The starting design was a helical minibinder of 94 residues, directed at an Hpt domain-containing protein from Sphingopyxis.

Target sequence: MSRDLRVAFIESARELADLMRRARCDANWLVAAERLKSLSATFGIIPLIQLAEEAMSGVPGDPVVLREINALVESID

Starting binder sequence: MSALEEARKLIRNIELNFIDIMKRVKSEEAAEELYDSQLKALDEVEKAAEEALDEDITEEELKIVKSEVKIAKKKIKKLYKKAIKKIKKKKKAQ

Here is the predicted structure of the unmutated complex.
């Protein structure tokens, strides 16, 4: 993956995680998590796929899952 | 959720992620890499639906998936061409 594409991916992932943090309803949380799963799958980031799946099946707004997602996204750079 | 609905959701998410990442890339190389990867992702959706035939998806539903994959490919191709033009224009202005 080119550096430019990696930066674009990380920025997109950060935005999706922020949408999850700011979600006002369960549906918005789920949509953002599903988007993150699809994004992660496209680039083969297995740990991020797993965290997105946990967010989809767990409690909407779960601060533990969200913290783990943010930490992982920042570690990819 | 039905297998058809899952395929449709995946196609929609591929399109949305393509739009978002494509507006962020700055080089033709990155744009092409993204475009090629998303074409492959759409092919995998179609392949998964074909493999699920008669077990989780009907013949009619498979036709729907194939049609929607084709439409999605046309949409991302148009967006890709537009992105390449924008990148080239920005390069000239430098």
């Amino acid at each position: 993956m080119s550096r430019d594409l990696r930066v674009a991916f990380i920025e997109s992932a950060r935005e999706l995680a922020d949408l999850m943090r700011r979600a006002r309803c369960d549906a918005n949380w789920l949509v953002a998590a599903e988007r993150l799963k699809s994004l992660s799958a496209t680039f083969g980031i297995i740990p991020l796929i797993q965290l997105a799946e946990e967010a989809m099946s767990g409690v909407p707004g779960d601060p533990v899952v969200l913290r783990e997602i943010n930490a992982l996204v920042e570690s990819i750079d | 959720m039905s297998a058809l609905e899952e395929a449709r959701k995946l196609i929609r998410n591929i399109e949305l992620n393509f739009i978002d990442i494509m507006k962020r890339v700055k080089s033709e190389e990155a744009a092409e890499e993204l475009y090629d990867s998303q074409l492959k992702a759409l092919d995998e959706v179609e392949k998964a639906a074909e493999e699920a035939l008669d077990e989780d998806i009907t013949e009619e539903e498979l036709k729907i998936v194939k049609s929607e994959v084709k439409i999605a490919k046309k949409k991302i191709k148009k967006l890709y061409k537009k992105a390449i033009k924008k990148i080239k224009k920005k390069k000239k202005a430098q």

All structures and outcomes here came from computer prediction, and none was tested experimentally. Residues belong to the binder unless identified as the target's.

The binder met the target with its first two helices and the loop between them. Along helix 1, K9 formed a salt bridge with target E34, N13 and L16 rested against target R35, and N17 hydrogen-bonded to that arginine's side chain and backbone. Farther on, I21 touched target A8, L39 and F43, D20 hydrogen-bonded to target S12, and R24 paired with target E11 and E15. The loop held target D4 through K26 and S27. In helix 2, A30, E33 and L34 gathered around target L5, and Q38 hydrogen-bonded to target T42.

Each mutant was made from, and compared with, the best design up to that point, called the template.

The mutant L10->A + L16->Y scored about level with the starting design. Neither residue at position 10 made steady contact, and the tyrosine lay against target R35 as the leucine had. N17 lost its bond to that arginine's side chain, with no evident net cost. The starting design remained the template.

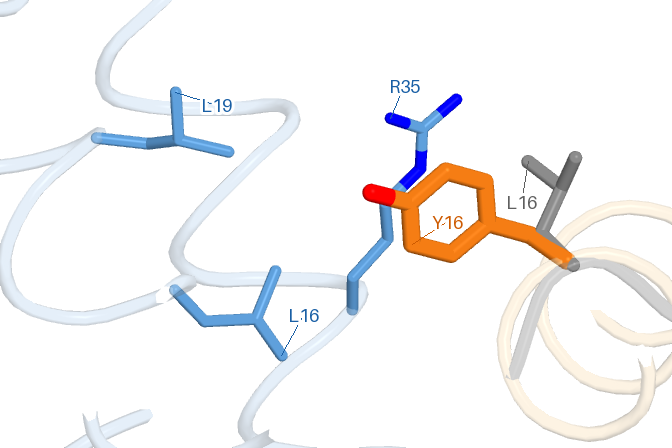
L16->Y near target L16, L19 and R35, with the old side chain in gray, the new one in orange and target residues in blue. Only one of the repeated predictions is pictured each time, with dashes for its possible hydrogen bonds; a bond that most other predictions lack is treated as absent in the text.

R24->K + A41->Q scored above the template and replaced it. The lysine kept the salt bridge to target E15, gave up the one to target E11 and hydrogen-bonded to target S12. In helix 2, where alanine had made no steady contact, Q41 reached target T42 and the backbone of target S38 with hydrogen bonds, while Q38 lost its bond to that threonine. The glutamine's added reach may have helped, but neither mutation was tried alone.

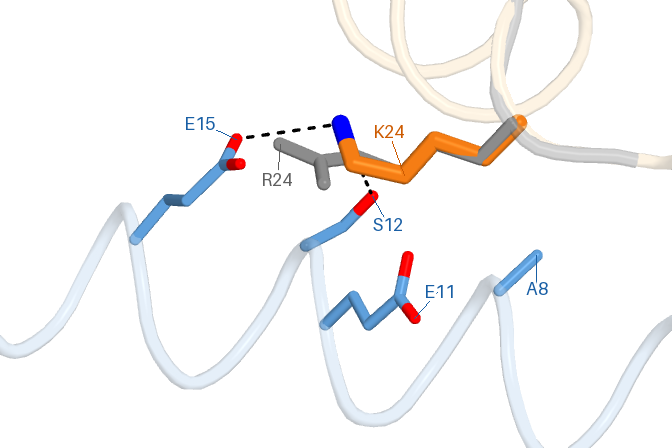
R24->K beside target A8, E11, S12 and E15.

With N17->S + Q41->F, the design scored far below the template. Serine still touched target L39 but made neither of the asparagine's bonds to target R35. Phenylalanine lay against target A41 and T42, and its ring could not reproduce the glutamine's hydrogen bonds. Polar links were thus lost on both helices, and either loss could have mattered.

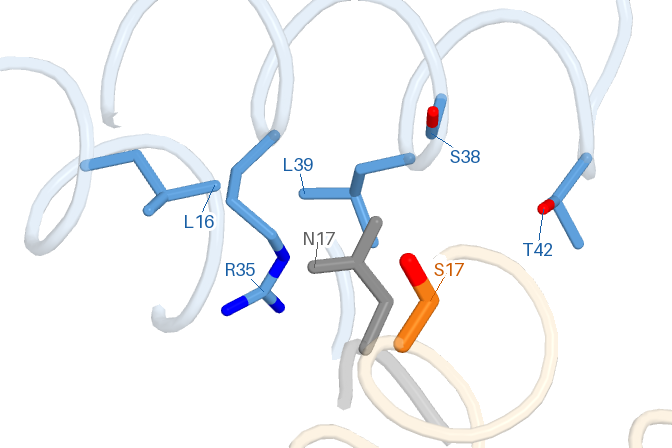
N17->S among target L16, R35, S38, L39 and T42.

N17->M by itself also scored far below the template. Methionine touched target L39 and T42 but had no amide to offer target R35, and both N13 and L16 lost contact with that arginine. This suggested that N17 helped seat the neighboring stretch of helix 1, a job that hydrophobic contact could not take over.

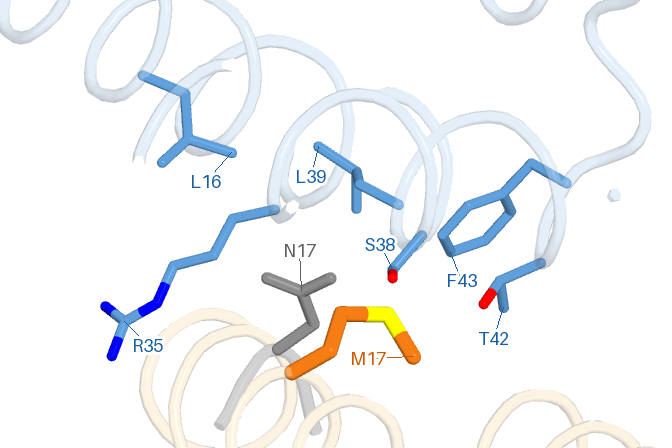
N17->M with target R35, L39, T42 and F43 among its surroundings.

The pair N17->Q + E33->D scored far below the template. Glutamine kept the amide but, being one carbon longer, bonded to target S38 and T42 instead of target R35. The shorter aspartate only grazed target S2 and L5, losing the glutamate's hydrogen bonds to that serine. Both mutations preserved the functional group while moving it, so reach was the likely problem at one site or both.

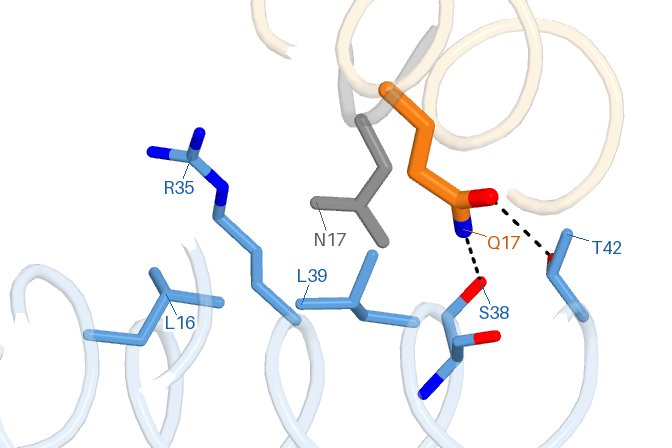
N17->Q near target R35, S38, L39 and T42.

K9->Y + K26->L gave a mutant that scored far below the template. Tyrosine replaced the salt bridge to target E34 with a hydrogen bond. In the loop, leucine kept the backbone bond to target D4 and added side-chain contact. Two lysines near acidic target residues had been removed, but the modest contact changes did not explain so large a drop.

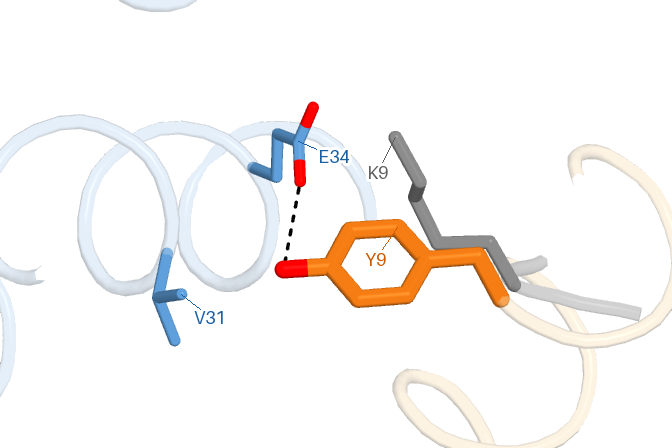
K9->Y next to target V31 and E34.

I14->K + I21->A scored far below the template, and the binder adopted a different pose. Alanine kept none of I21's contacts with target A8, L39 and F43. Position 14, formerly at the fringe of target S38, now hydrogen-bonded to target S12. A branched hydrocarbon suits that nonpolar patch, so its removal plausibly unseated the binder, although the new lysine may have contributed.

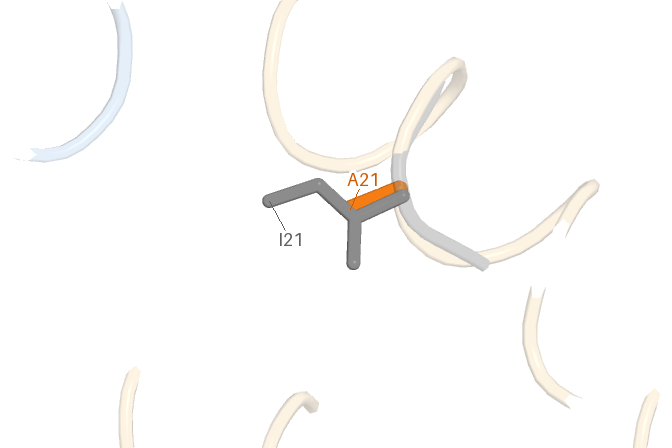
I21->A, with the old binder laid onto the new pose and no target residue close enough to be drawn.

Next came N13->S + A30->T, which scored far below the template. Serine still touched target R35, and threonine still touched target D4 and L5. However, K26 and S27 both lost their backbone bonds to target D4, and I21 left target A8. The bulkier threonine may have wedged the loop away from the target, though its effect was not separated from the serine's.

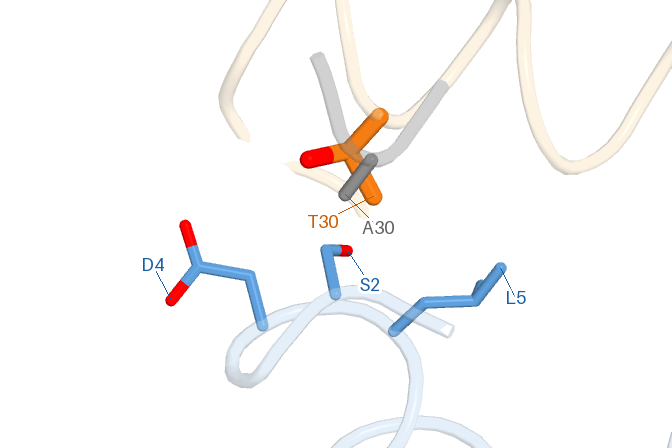
A30->T against target S2, D4 and L5.

The single mutation L10->E scored above the template and was carried forward. Leucine had made no steady contact, whereas glutamate hydrogen-bonded to target S38; meanwhile I21 lost its contact with target A8. A carboxylate is a natural partner for a serine hydroxyl, but the gain could also have reflected a more general preference for a less hydrophobic residue here.

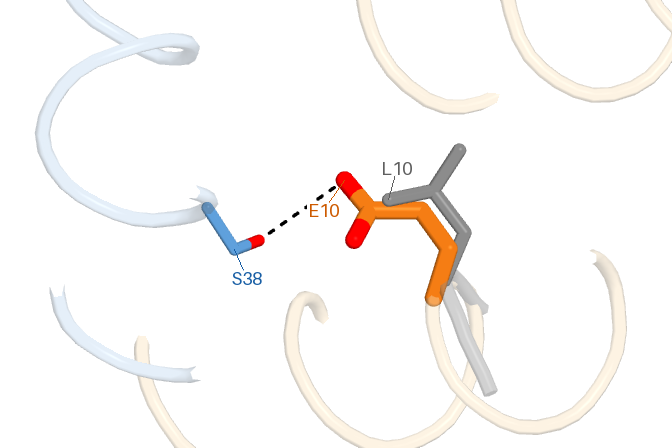
L10->E and target S38.

S27->K + E29->L scored below the template. The lysine kept the loop's backbone bond to target D4 but lost the serine's side-chain bond, and no salt bridge took its place. At the start of helix 2, leucine gave up the glutamate's faint contact with target S2. A short hydroxyl may have suited the target aspartate better than a long, flexible cation.

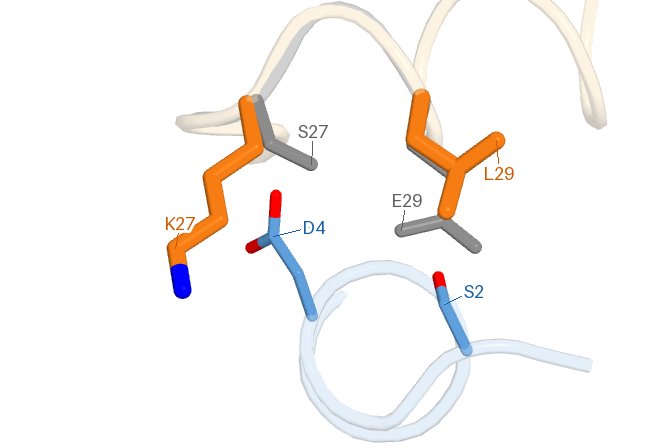
S27->K and E29->L near target S2 and D4.

The mutant carrying E10->K + L16->V scored far below the template. Valine stayed against target R35, but lysine made no steady contact, so position 10 lost its bond to target S38. Q41 also lost its bonds to that serine. The charge reversal on a helix facing target R35 was one possible cause, and the shorter side chain at position 16 another.

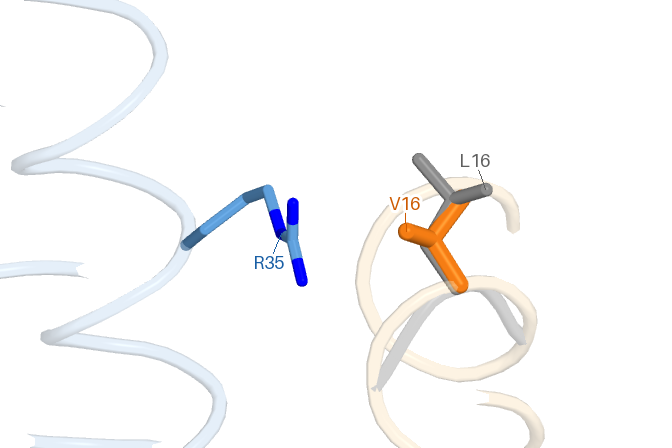
L16->V beside target R35.

N17->D scored far below the template. The aspartate gained a salt bridge with target R35 and hydrogen bonds to target S38 and the backbone of target L39. Yet it lost the bond to the backbone of target R35, as every replacement of N17 had, and Q41 let go of target S38. Asparagine can donate a hydrogen bond to a backbone carbonyl and a charged aspartate cannot, so that particular link probably outweighed the new contacts.

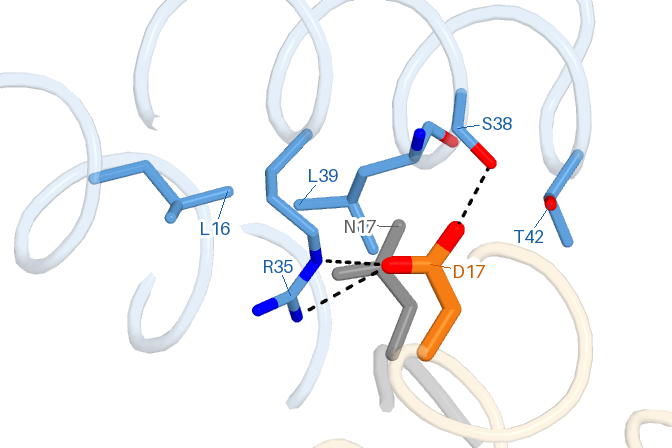
N17->D amid target L16, R35, S38, L39 and T42.

For V25->H + E33->S, the result was a score far below the template's. In the loop, histidine settled against target D4, while S27 lost its side-chain bond to that aspartate and A30 lost contact with it. Serine at position 33 lost the glutamate's hold on target M1 and S2 and scarcely reached target L5. Shortening E33 had again accompanied a large drop, though again alongside a second mutation.

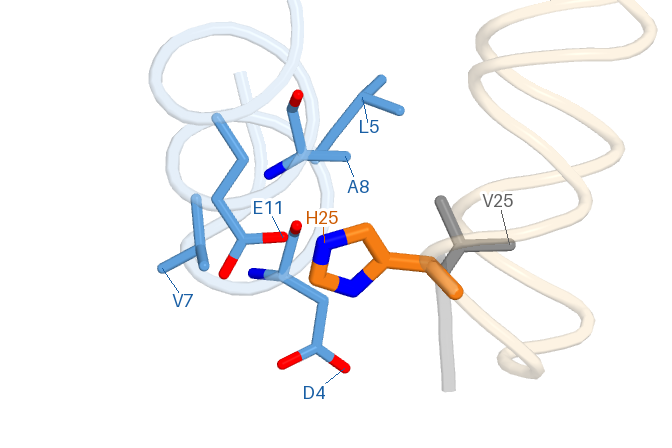
V25->H near target D4, L5, V7, A8 and E11.

L16->V + K26->E scored on a par with the template, which was retained. Valine again touched target R35. Glutamate brought a like charge close to target D4 but kept the backbone bond, suggesting that position 26 worked mainly through its main chain. Because valine was tolerated here, E10->K became the likelier cause of the earlier drop with E10->K + L16->V.

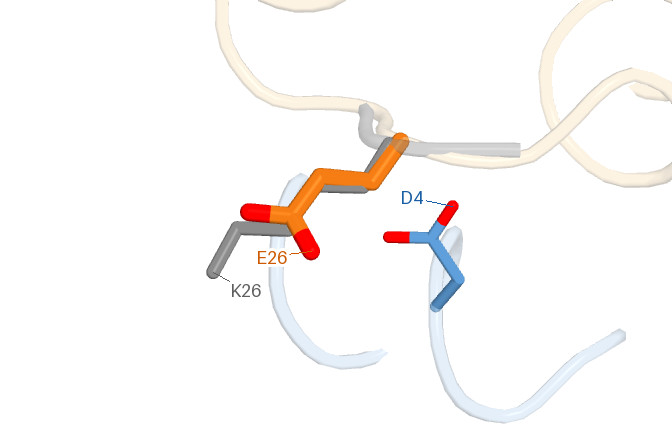
K26->E next to target D4.

E10->N + A30->K scored far below the template, and no reliable binding pose emerged. The new contacts therefore could not be read. E10 had bonded to target S38, and A30 had sat against target D4 and L5. Crowding by the long lysine would fit the earlier result with threonine, but this remained an inference.

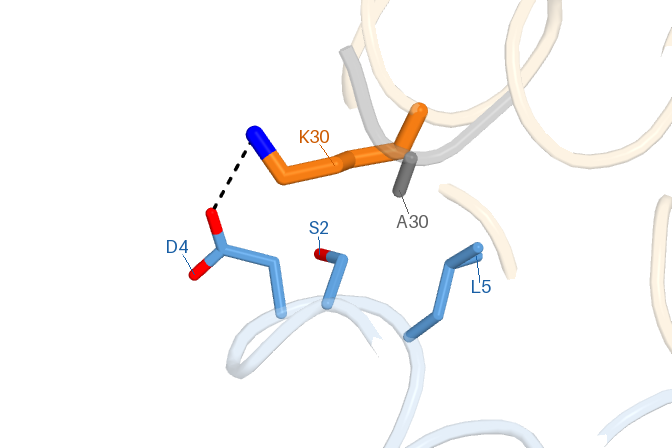
A30->K with target S2, D4 and L5.

With K9->R, the mutant scored about the same as the template and was not kept. Arginine preserved the salt bridge to target E34, although it no longer nestled against that residue. Either cation apparently served at this end of the interface.

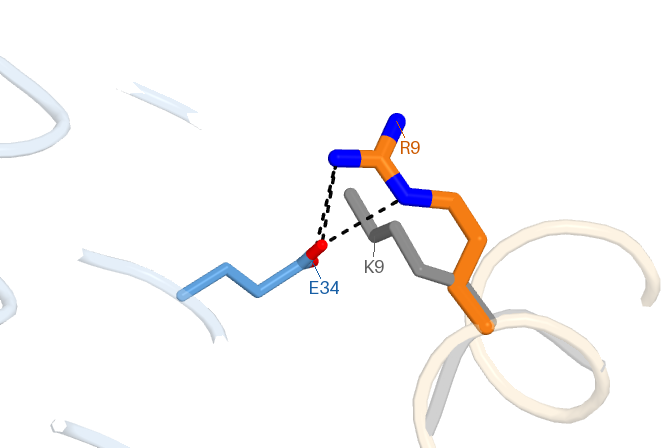
K9->R facing target E34.

S37->L + Q38->T scored above the template and took its place. In helix 2, serine had only brushed target T42, whereas leucine reached the ring of target F43. Threonine drew back from target T42, which Q38 had touched. I21 gained contact with target S12, and Q41 lost its hydrogen bonds but lay against target A41 and T42. Better nonpolar cover of the phenylalanine was a plausible source of the gain, though the two mutations were not separated.

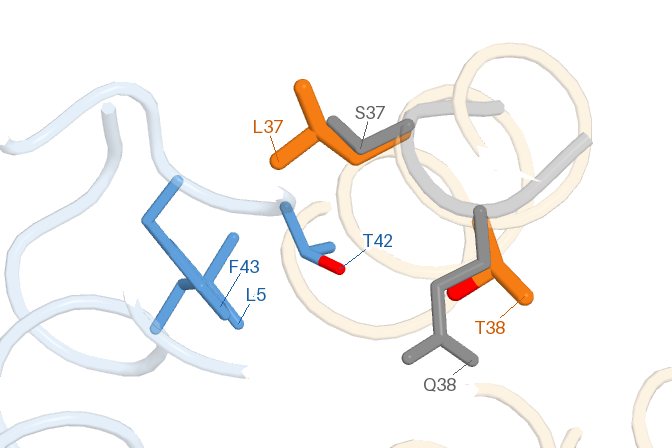
S37->L and Q38->T near target L5, T42 and F43.

K9->S + S67->E scored level with the template, which stayed unchanged. Serine exchanged the salt bridge to target E34 for a hydrogen bond, and position 67, in helix 3, made no steady contact before or after. A positive charge at position 9 thus appeared dispensable, and its loss was unlikely to explain the earlier result with K9->Y + K26->L.

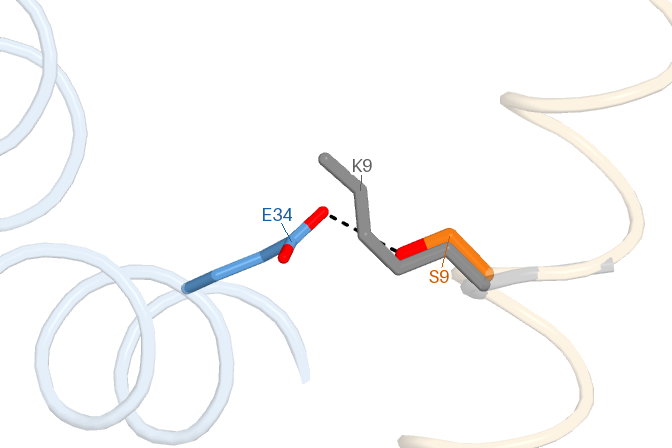
K9->S beside target E34.

E10->A scored much like the template and was not adopted. Alanine lost the hydrogen bond to target S38 and made no steady contact, so that bond was evidently not essential in this background. The contacts alone did not account for the earlier benefit of L10->E.

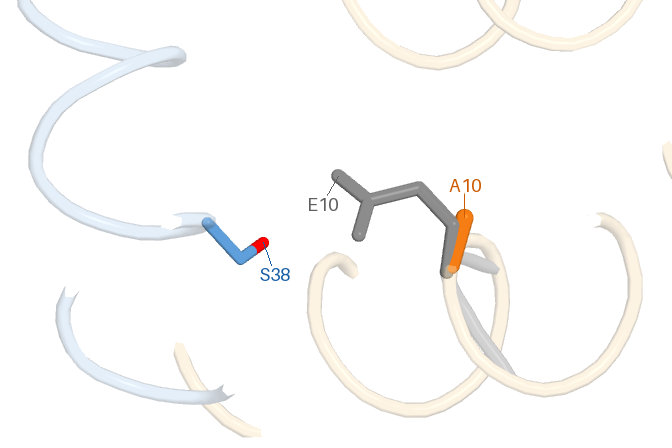
E10->A near target S38.

The best design overall was the mutant produced by S37->L + Q38->T, which carried L10->E + R24->K + S37->L + Q38->T + A41->Q relative to the start. It scored far above the starting design, and its interface was predicted with confidence.

Final binder sequence: MSALEEARKEIRNIELNFIDIMKKVKSEEAAEELYDLTLKQLDEVEKAAEEALDEDITEEELKIVKSEVKIAKKKIKKLYKKAIKKIKKKKKAQ

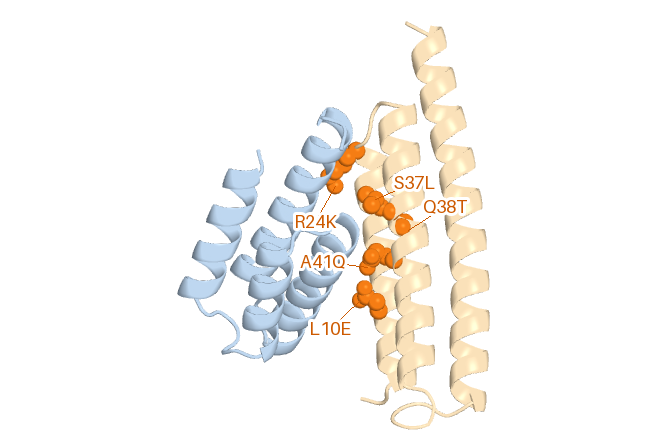
The whole final complex, with the target in pale blue, the binder in pale orange and side chains that differ from the start as orange spheres.

Against this target, the predictions favored a precisely placed polar contact beside a nonpolar patch. The clearest requirement was asparagine at binder position 17, bonded to both the side chain and the backbone of target R35. The patch around target L39 and F43 appeared to want aliphatic side chains, supplied by I21, L34 and L37. Lysine at position 24 paired with target E15, and glutamine at position 41 lay against target A41 and T42.

Near the target's N-terminus, the favored arrangement was a loop whose backbone bonded to target D4, with serine at position 27, a small alanine at position 30 and a glutamate at position 33 long enough to reach target S2. These preferences came from paired mutations and were less certain. Binder positions 9 and 16 allowed several side chains, position 26 accepted either charge, and position 10 did as well with alanine as with glutamate.

The predictions argued against replacing N17, even with a close chemical relative. More tentatively, they disfavored shrinking I21 or E33, enlarging A30 and placing lysine at position 10.